User: The target is cyclic pyranopterin monophosphate synthase from Alphaproteobacteria: MTSLTKKIFTHINSSGEANMVDVSHKKPNKRIAIASGSLNVSSKTLELIKGDNIEKGDIFSTARIAGIMASKKTHELIPLCHNINLDFVKVDIEVDEKMSSINVISESHTTQKTGVEMEALVACSVACLTIYDMIKSIDKKASITDIKLDFKSGGKSGTYKRR

The starting design is a 76-residue minibinder: DNLDVKAKAVPNGDKYIRVTVYVKDLDDPDAEEETFFFDIKKKDKNSTFAVNKGGYWIIIVPSDKGIEVYVLKDNN

Folding the sequences together gives this model.
Amino acid sequence: MTSLTKKIFTHINSSGEANMVDVSHKKPNKRIAIASGSLNVSSKTLELIKGDNIEKGDIFSTARIAGIMASKKTHELIPLCHNINLDFVKVDIEVDEKMSSINVISESHTTQKTGVEMEALVACSVACLTIYDMIKSIDKKASITDIKLDFKSGGKSGTYKRR
Amino acid sequence: DNLDVKAKAVPNGDKYIRVTVYVKDLDDPDAEEETFFFDIKKKDKNSTFAVNKGGYWIIIVPSDKGIEVYVLKDNN
């Protein structure tokens, strides 16, 4: 189901405060997974993305949102995955000019008993697909590579960290 | 979903921006406006966050132009 979404641009100003949940500082207390992936692109593609005076935020912001929305629907996309209640999803996108790549990192949390590895992987994968779709007209040879689980914790099998 | 969403962002110390999100469910005539607060690290501008709270998914998108907020009902 599509929910009503409101987009608000605001400048930072002085205003009230209250009791709060600090998303960036709140310790997740159950299950965590982190996944990553890369797009290999030309250096010219990176220059065009950097030089876009109005489009840079649209490409990466769109991809981050698409990844987040896809992670919520992992059970619809991956047939053997259970529907789980995600508590938190984060998607980061960074350009690596030295490697000529766009790197995506995703993080998912739940307080449920089931792990969230697939939700992190789906978020990362769909963010990569979204970037690919938005740049395919200027970089036909772009490729998505190296989609992998980097970290998980909180399950009975313990912590996994990719070296 | 038929939601009325408002948001603002203000500094909270030297490391954080406080985002306040106001949500009212227009499909529920008895609903009151709910208020949610989030502190975002200023260095996390390359990240998009989704938090499940109060029966909503609240998506916070820092950008060069400010902070965008999207809200969806969590019907689960």

How does it sit on the target?

Reply: The binder's fourth strand pairs with a target strand, with backbone hydrogen bonds from binder T48, A50 and N52 to target V91, V89 and D87. Binder W57 rests against target K72, L86 and D87, while binder V61 and Y70 meet I65 on a target helix. The first three strands lie along the target's N-terminal region. All structures and outcomes here are computed, not measured, so real binding may differ.

User: What does N46H do in the fourth strand?

Reply: It scores level with the start, which remains the running best. Both residues hydrogen-bond through their backbone to target R64. The histidine mutant adds a backbone pairing with target I93, without a predicted benefit.

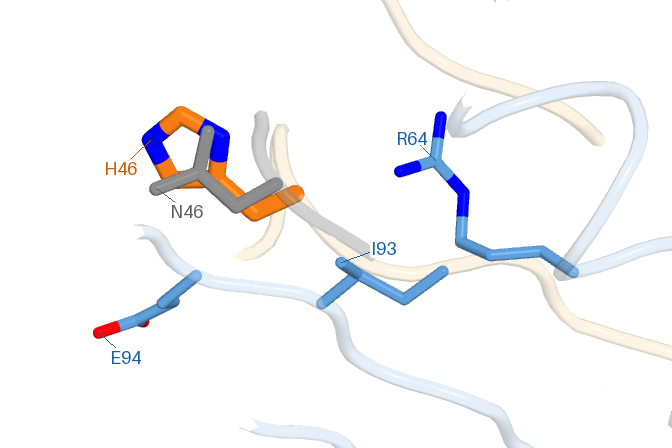
Binder N46H, with the old side chain in gray, the new one in orange, and target R64, I93 and E94 in blue. Only one of the repeated predictions is pictured each time, with dashes for its possible hydrogen bonds; the description keeps to bonds found in a majority of the models.

User: And D39N, in the third strand?

Reply: The calculation has no preference, so D39 stays. Aspartate lies against target M20, whereas the uncharged asparagine meets target D22. Contacts with target K7, I8 and N13 drop away elsewhere, which suggests they contribute little.

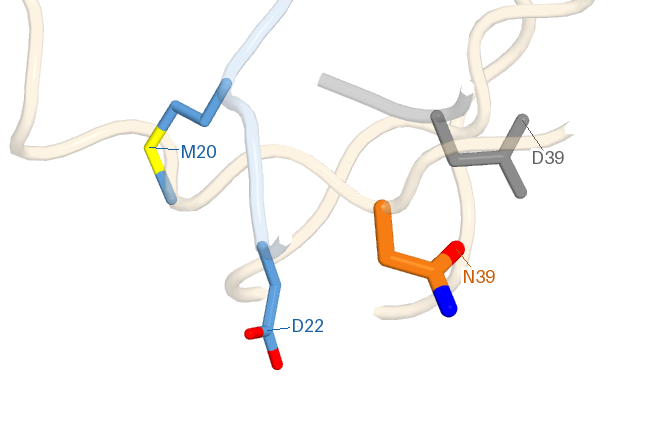
Binder D39N beside target M20 and D22.

User: How does F37I fare on that same strand?

Reply: About the same as the running best, and it is not kept. The phenylalanine only grazes target M20, and the smaller isoleucine has no lasting partner. Contacts with target K7 and I8 are lost at no evident cost.

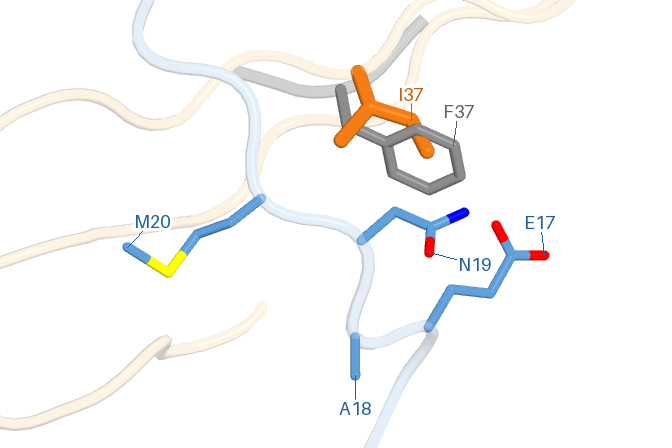
Binder F37I with target E17, A18, N19 and M20.

User: What about K8Q, in the first strand?

Reply: This mutant also ties with the start and is set aside. Lysine's faint contact with target T10 disappears with glutamine. The binder shifts, gaining a salt bridge from its D44 to target K90 but losing a hydrogen bond to target L86 and contacts with target K7 and I8.

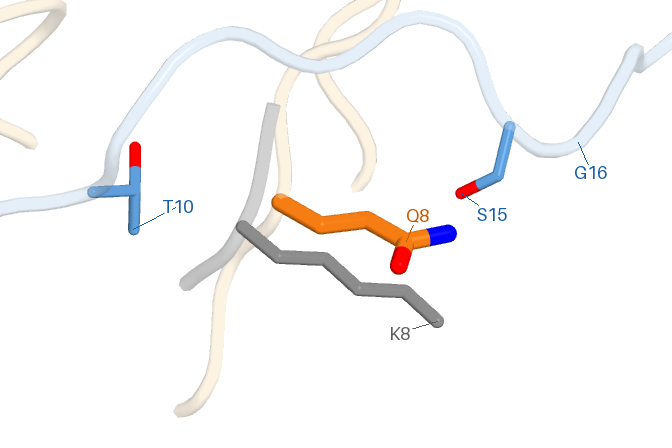
Binder K8Q with target T10, S15 and G16.

User: What happens with L72E, in the sixth strand?

Reply: It scores above the start and becomes the running best. Leucine sits against target S3 and M69, while glutamate meets target L4 and forms a salt bridge with target K72. The gain plausibly comes from placing a negative charge within reach of that helix lysine, which leucine cannot complement.

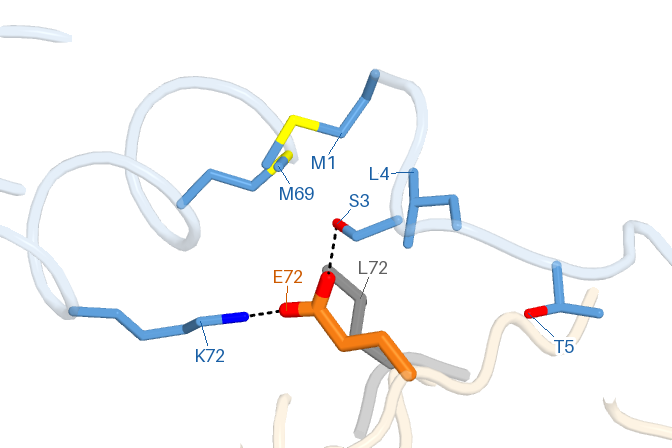
Binder L72E among target S3, L4, M69 and K72.

User: And E68D, along that strand?

Reply: It makes no appreciable difference against the L72E design, so E68 is retained. Glutamate reaches target F9, while aspartate, with the same charge but one carbon fewer, holds no consistent contact. That interaction appears dispensable.

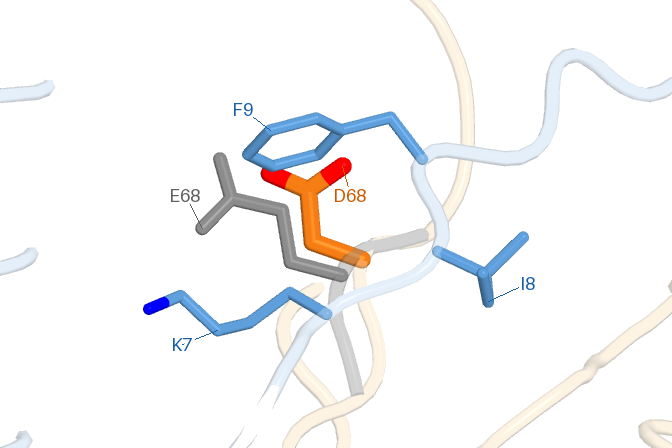
Binder E68D with target K7, I8 and F9.

User: What do A9H and K42Y do together?

Reply: The pair scores on a par with the running best, and neither is carried forward. In the first strand, alanine skims target T10 and H11, and histidine settles more fully against H11. Binder position 42, in a loop, has no stable target contact as either lysine or tyrosine.

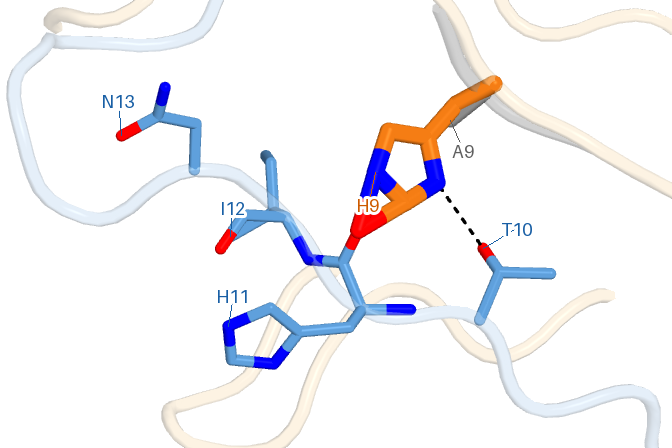
Binder A9H with target T10, H11, I12 and N13.

User: How about D1L, at the binder's N-terminus?

Reply: The calculation is indifferent, and D1 stays. Aspartate brushes target S3 and T5, and leucine brushes target L4. A hydrophobic side chain usually helps by being buried, and this chain end seems to offer little burial.

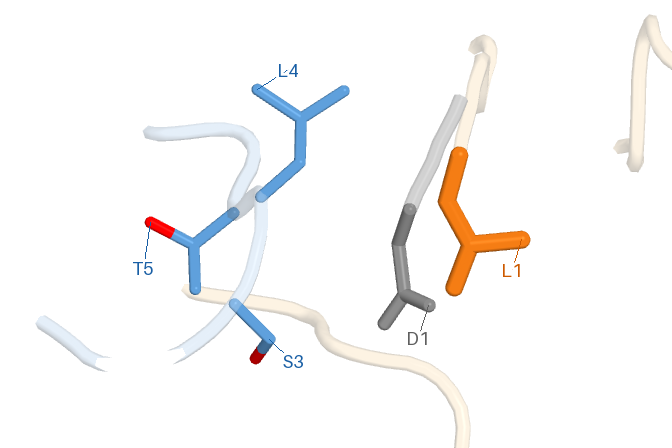
Binder D1L near target S3, L4 and T5.

User: What does V61D do in the fifth strand?

Reply: It is favored by the calculation and joins L72E in the running best. Valine makes a hydrophobic contact with target I65. Aspartate instead hydrogen-bonds to target S61 and forms a salt bridge with target R64. Those two sit about a helical turn apart, so a short carboxylate can reach both, which probably outweighs the lost packing.

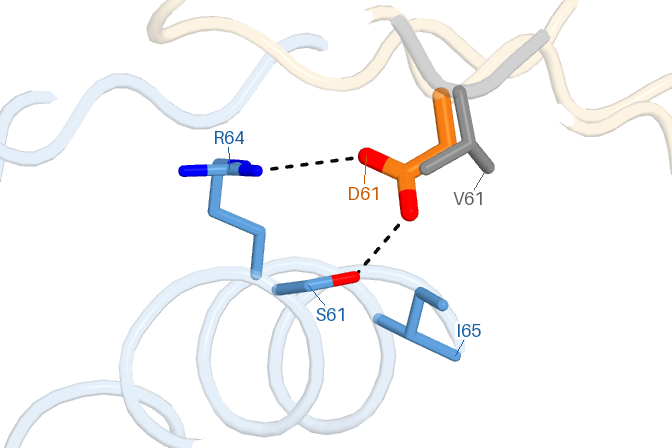
Binder V61D with target S61, R64 and I65.

User: And F49L, in the fourth strand?

Reply: The mutant matches the running best, which keeps F49. Leucine covers target F88 and K90 just as phenylalanine does, so an aromatic ring seems unnecessary here. The binder also moves, and the backbone of its P62 picks up a hydrogen bond to target R64.

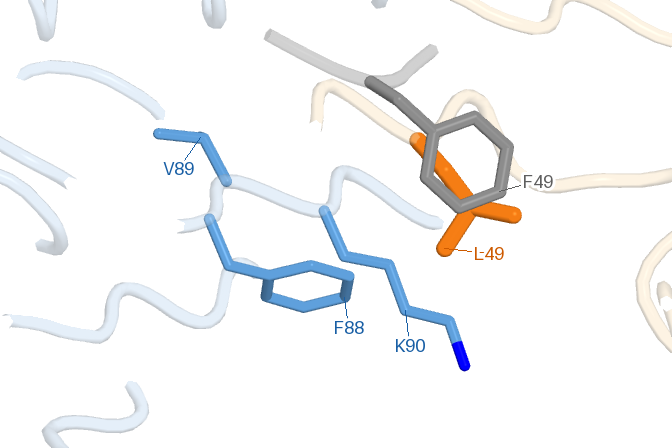
Binder F49L with target F88, V89 and K90.

User: What about its neighbor, A50Q?

Reply: It scores far below the running best and is dropped. Alanine tucks its methyl group against target I68 while its backbone pairs with target V89. With glutamine, the binder cannot be placed reliably, so there are no new contacts to read. A likely explanation is that a longer, polar side chain does not fit against the helix and disrupts the strand pairing.

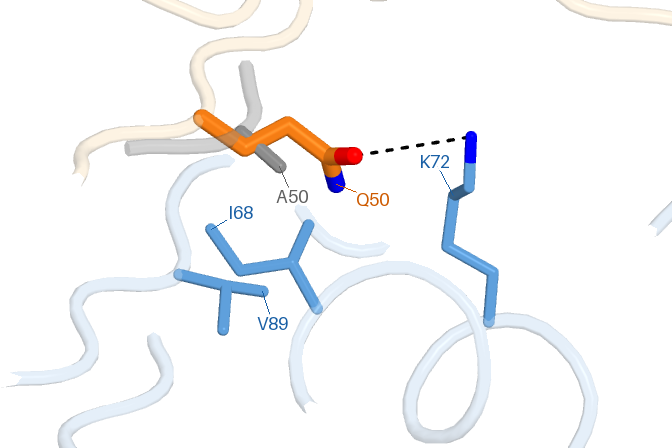
Binder A50Q with target I68, K72 and V89.

User: How does E68H compare?

Reply: It comes out even, leaving the running best unchanged. In the current design, glutamate only skirts target K7 and I8, and histidine is similarly loose against target K6 and K7. Together with E68D, this suggests that neither charge nor shape matters much at this position.

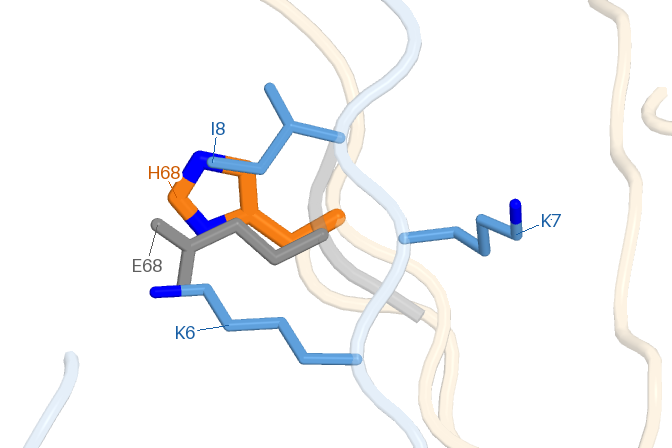
Binder E68H beside target K6, K7 and I8.

User: What happens with S47E, in the fourth strand?

Reply: The calculation disfavors it, so S47 stays. Serine lies against target K90 and hydrogen-bonds to target D92. Glutamate gains a salt bridge with K90, but brings its negative charge close to D92, and binder N46 loses the backbone pairing with target I93 that it has in the running best. Replacing a hydrogen bond with repulsion probably costs more than the salt bridge returns.

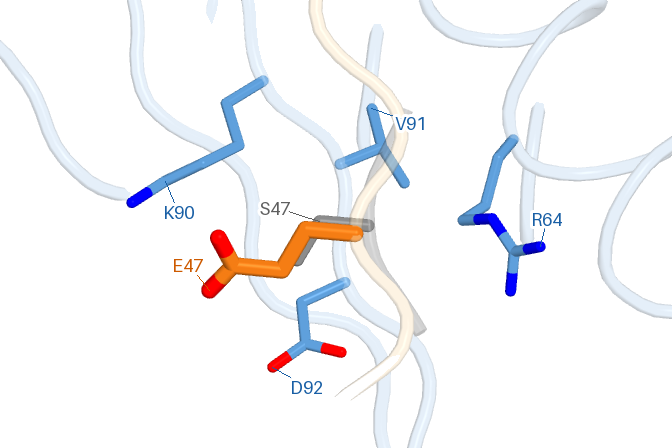
Binder S47E with target R64, K90, V91 and D92.

User: And P62Y, in the fifth strand?

Reply: This substitution scores above the running best and is carried forward. Proline and tyrosine both make only glancing contact with target R64. The binder repositions, and its N46 loses a backbone hydrogen bond to that arginine. The contacts do not explain the gain, though tyrosine generally suits a strand better than proline does.

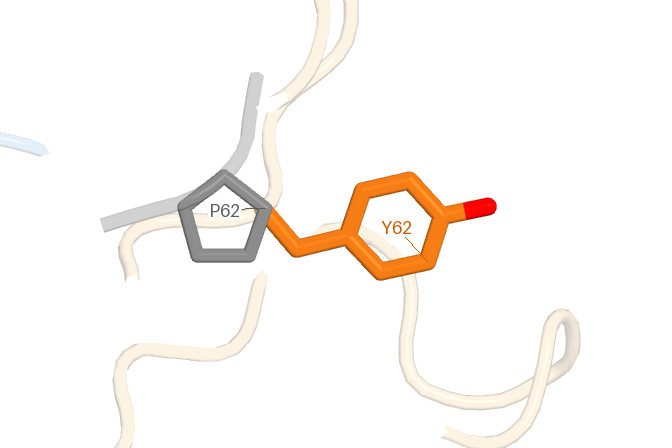
Binder P62Y, with no target residue near enough to be drawn.

User: What does W57N do on the same strand?

Reply: It is strongly disfavored, and W57 is kept. Tryptophan spreads across target K72, L86 and D87, whereas asparagine hardly reaches K72. The binder shifts, bringing its Y70 against target L4 but breaking the salt bridge between binder E72 and target K72. The broad ring seems to supply packing that a small amide cannot, and may also steady the lysine for that bridge.

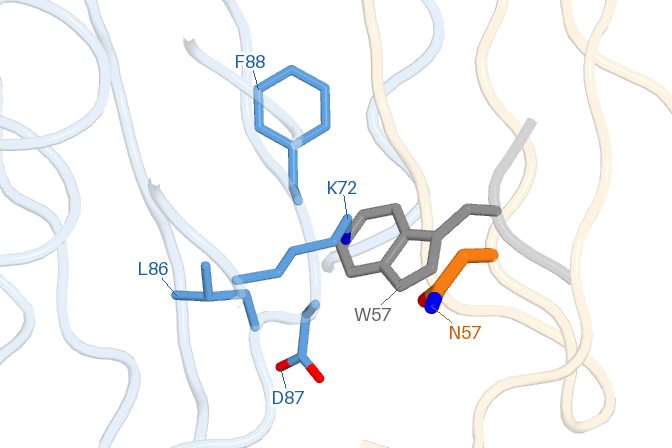
Binder W57N with target K72, L86, D87 and F88.

User: How do A9Y and T48A fare together?

Reply: The double mutant scores above the running best and replaces it. Binder position 9 has no persistent target contact before or after. At position 48, alanine gives up threonine's hydrogen bond to target R64 and its contact with target I68, but still rests against R64 and pairs with target V91.

As the binder resettles, its F37, I59 and D61 gain packing against target A18, I68 and S61 respectively, while its N52 loses packing against target D87. A smaller residue at 48 may let the sheet sit closer to the helix, but neither substitution is tested alone, so neither can take the credit.

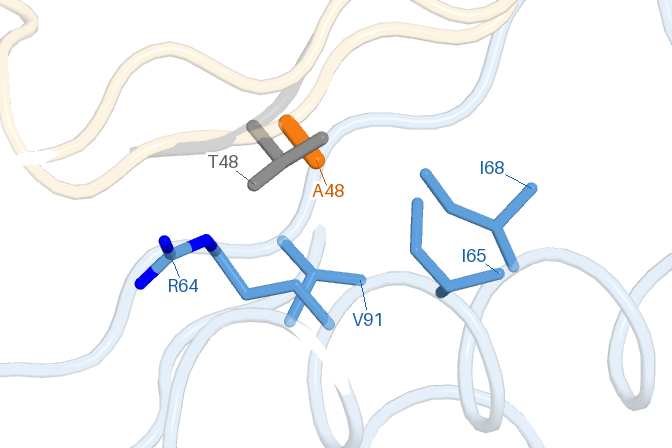
Binder T48A with target R64, I65, I68 and V91.

User: What about F36T combined with D61W?

Reply: That mutant falls far below the running best, and both substitutions are discarded. Binder F36, in the third strand, has no regular target partner, while binder D61 bonds to target S61 and R64. The mutant yields no trustworthy arrangement of the complex. Tryptophan may crowd the helix as well as removing the salt bridge, or losing phenylalanine may weaken the binder's own fold; the two effects cannot be separated.

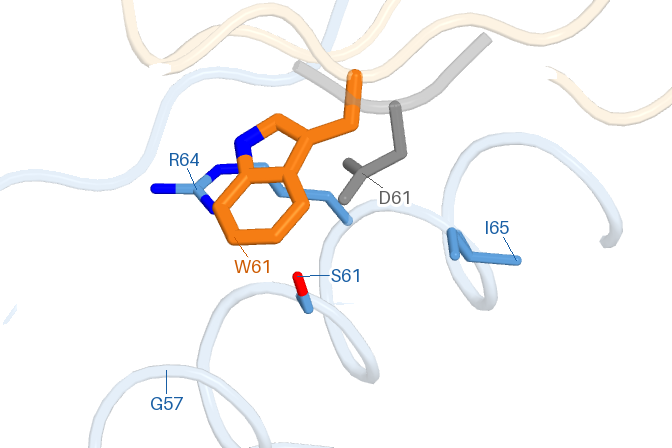
Binder D61W with target G57, S61, R64 and I65.

User: And A7Q, in the first strand?

Reply: It is neither favored nor disfavored, so A7 remains. Neither residue engages the target consistently in this design. The binder moves and its F37 and D39 come away from target A18 and M20, another sign that this flank matters little.

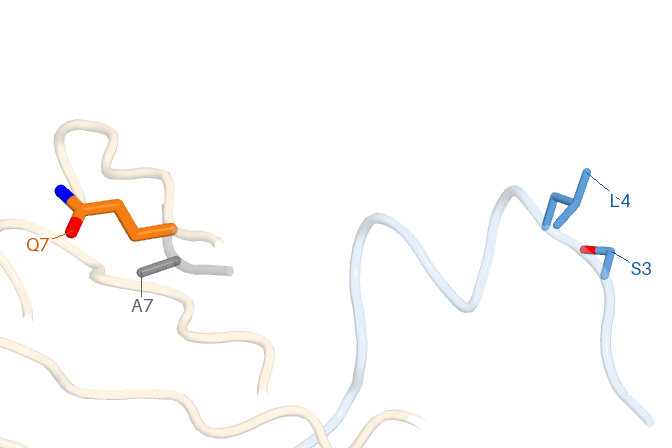
Binder A7Q with target S3 and L4.

User: What does V51Y do in the fourth strand?

Reply: The calculation favors it, making it the running best. Both side chains lie against target F88, but tyrosine offers that ring a broader, aromatic surface. The binder adjusts so that its N52 hydrogen-bonds to the backbone of target L86 and nestles against target D87, while contacts with target A18 and M20 lapse. A closer fit at this end of the paired strand may account for the gain.

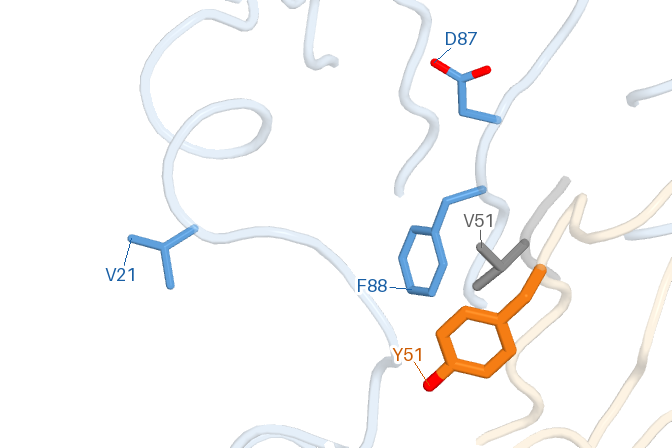
Binder V51Y with target V21, D87 and F88.

User: Which design is best overall?

Reply: The one carrying A9Y, T48A, V51Y, V61D, P62Y and L72E. It scores far above the start, and its interface is predicted with confidence.

Its sequence is: DNLDVKAKYVPNGDKYIRVTVYVKDLDDPDAEEETFFFDIKKKDKNSAFAYNKGGYWIIIDYSDKGIEVYVEKDNN

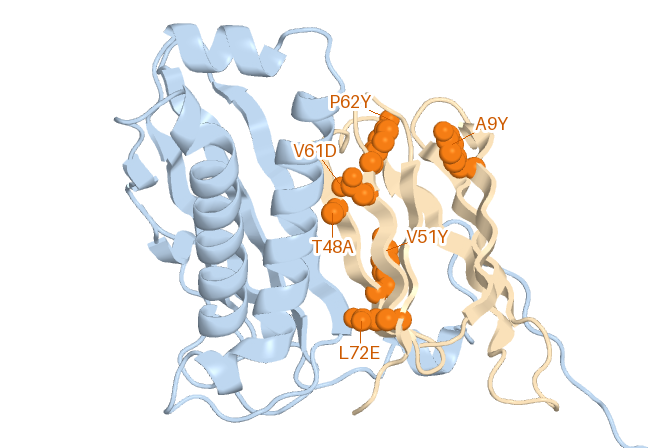
The whole final complex, with the target in pale blue, the binder in pale orange, and side chains that differ from the start as orange spheres.

User: So what does this target want from a binder?

Reply: The predictions favor a strand, binder positions 46 to 52, whose backbone pairs with the target from D87 to I93. On the side facing the target helix, they favor small residues: alanine at 50, and alanine at 48, though that one is tested only alongside A9Y. On the other side, they favor serine at 47 for target D92, a hydrophobic residue such as phenylalanine or leucine at 49, and tyrosine at 51 against target F88.

Around that strand, they favor tryptophan at binder 57 and acidic residues facing the helix's positive charges: aspartate at 61 for target S61 and R64, and glutamate at 72 for target K72. Binder I59 and Y70 cover the helix's I68 and I65 in the model, and tyrosine is preferred to proline at 62 without a clear contact to explain it. Substitutions facing the target's N-terminal region mostly change little.

The predictions argue against a long polar side chain at binder 50, a small polar one at 57, and a negative charge at 47 beside target D92. Bulk at 61 is also suspect, although that evidence comes from a double mutant.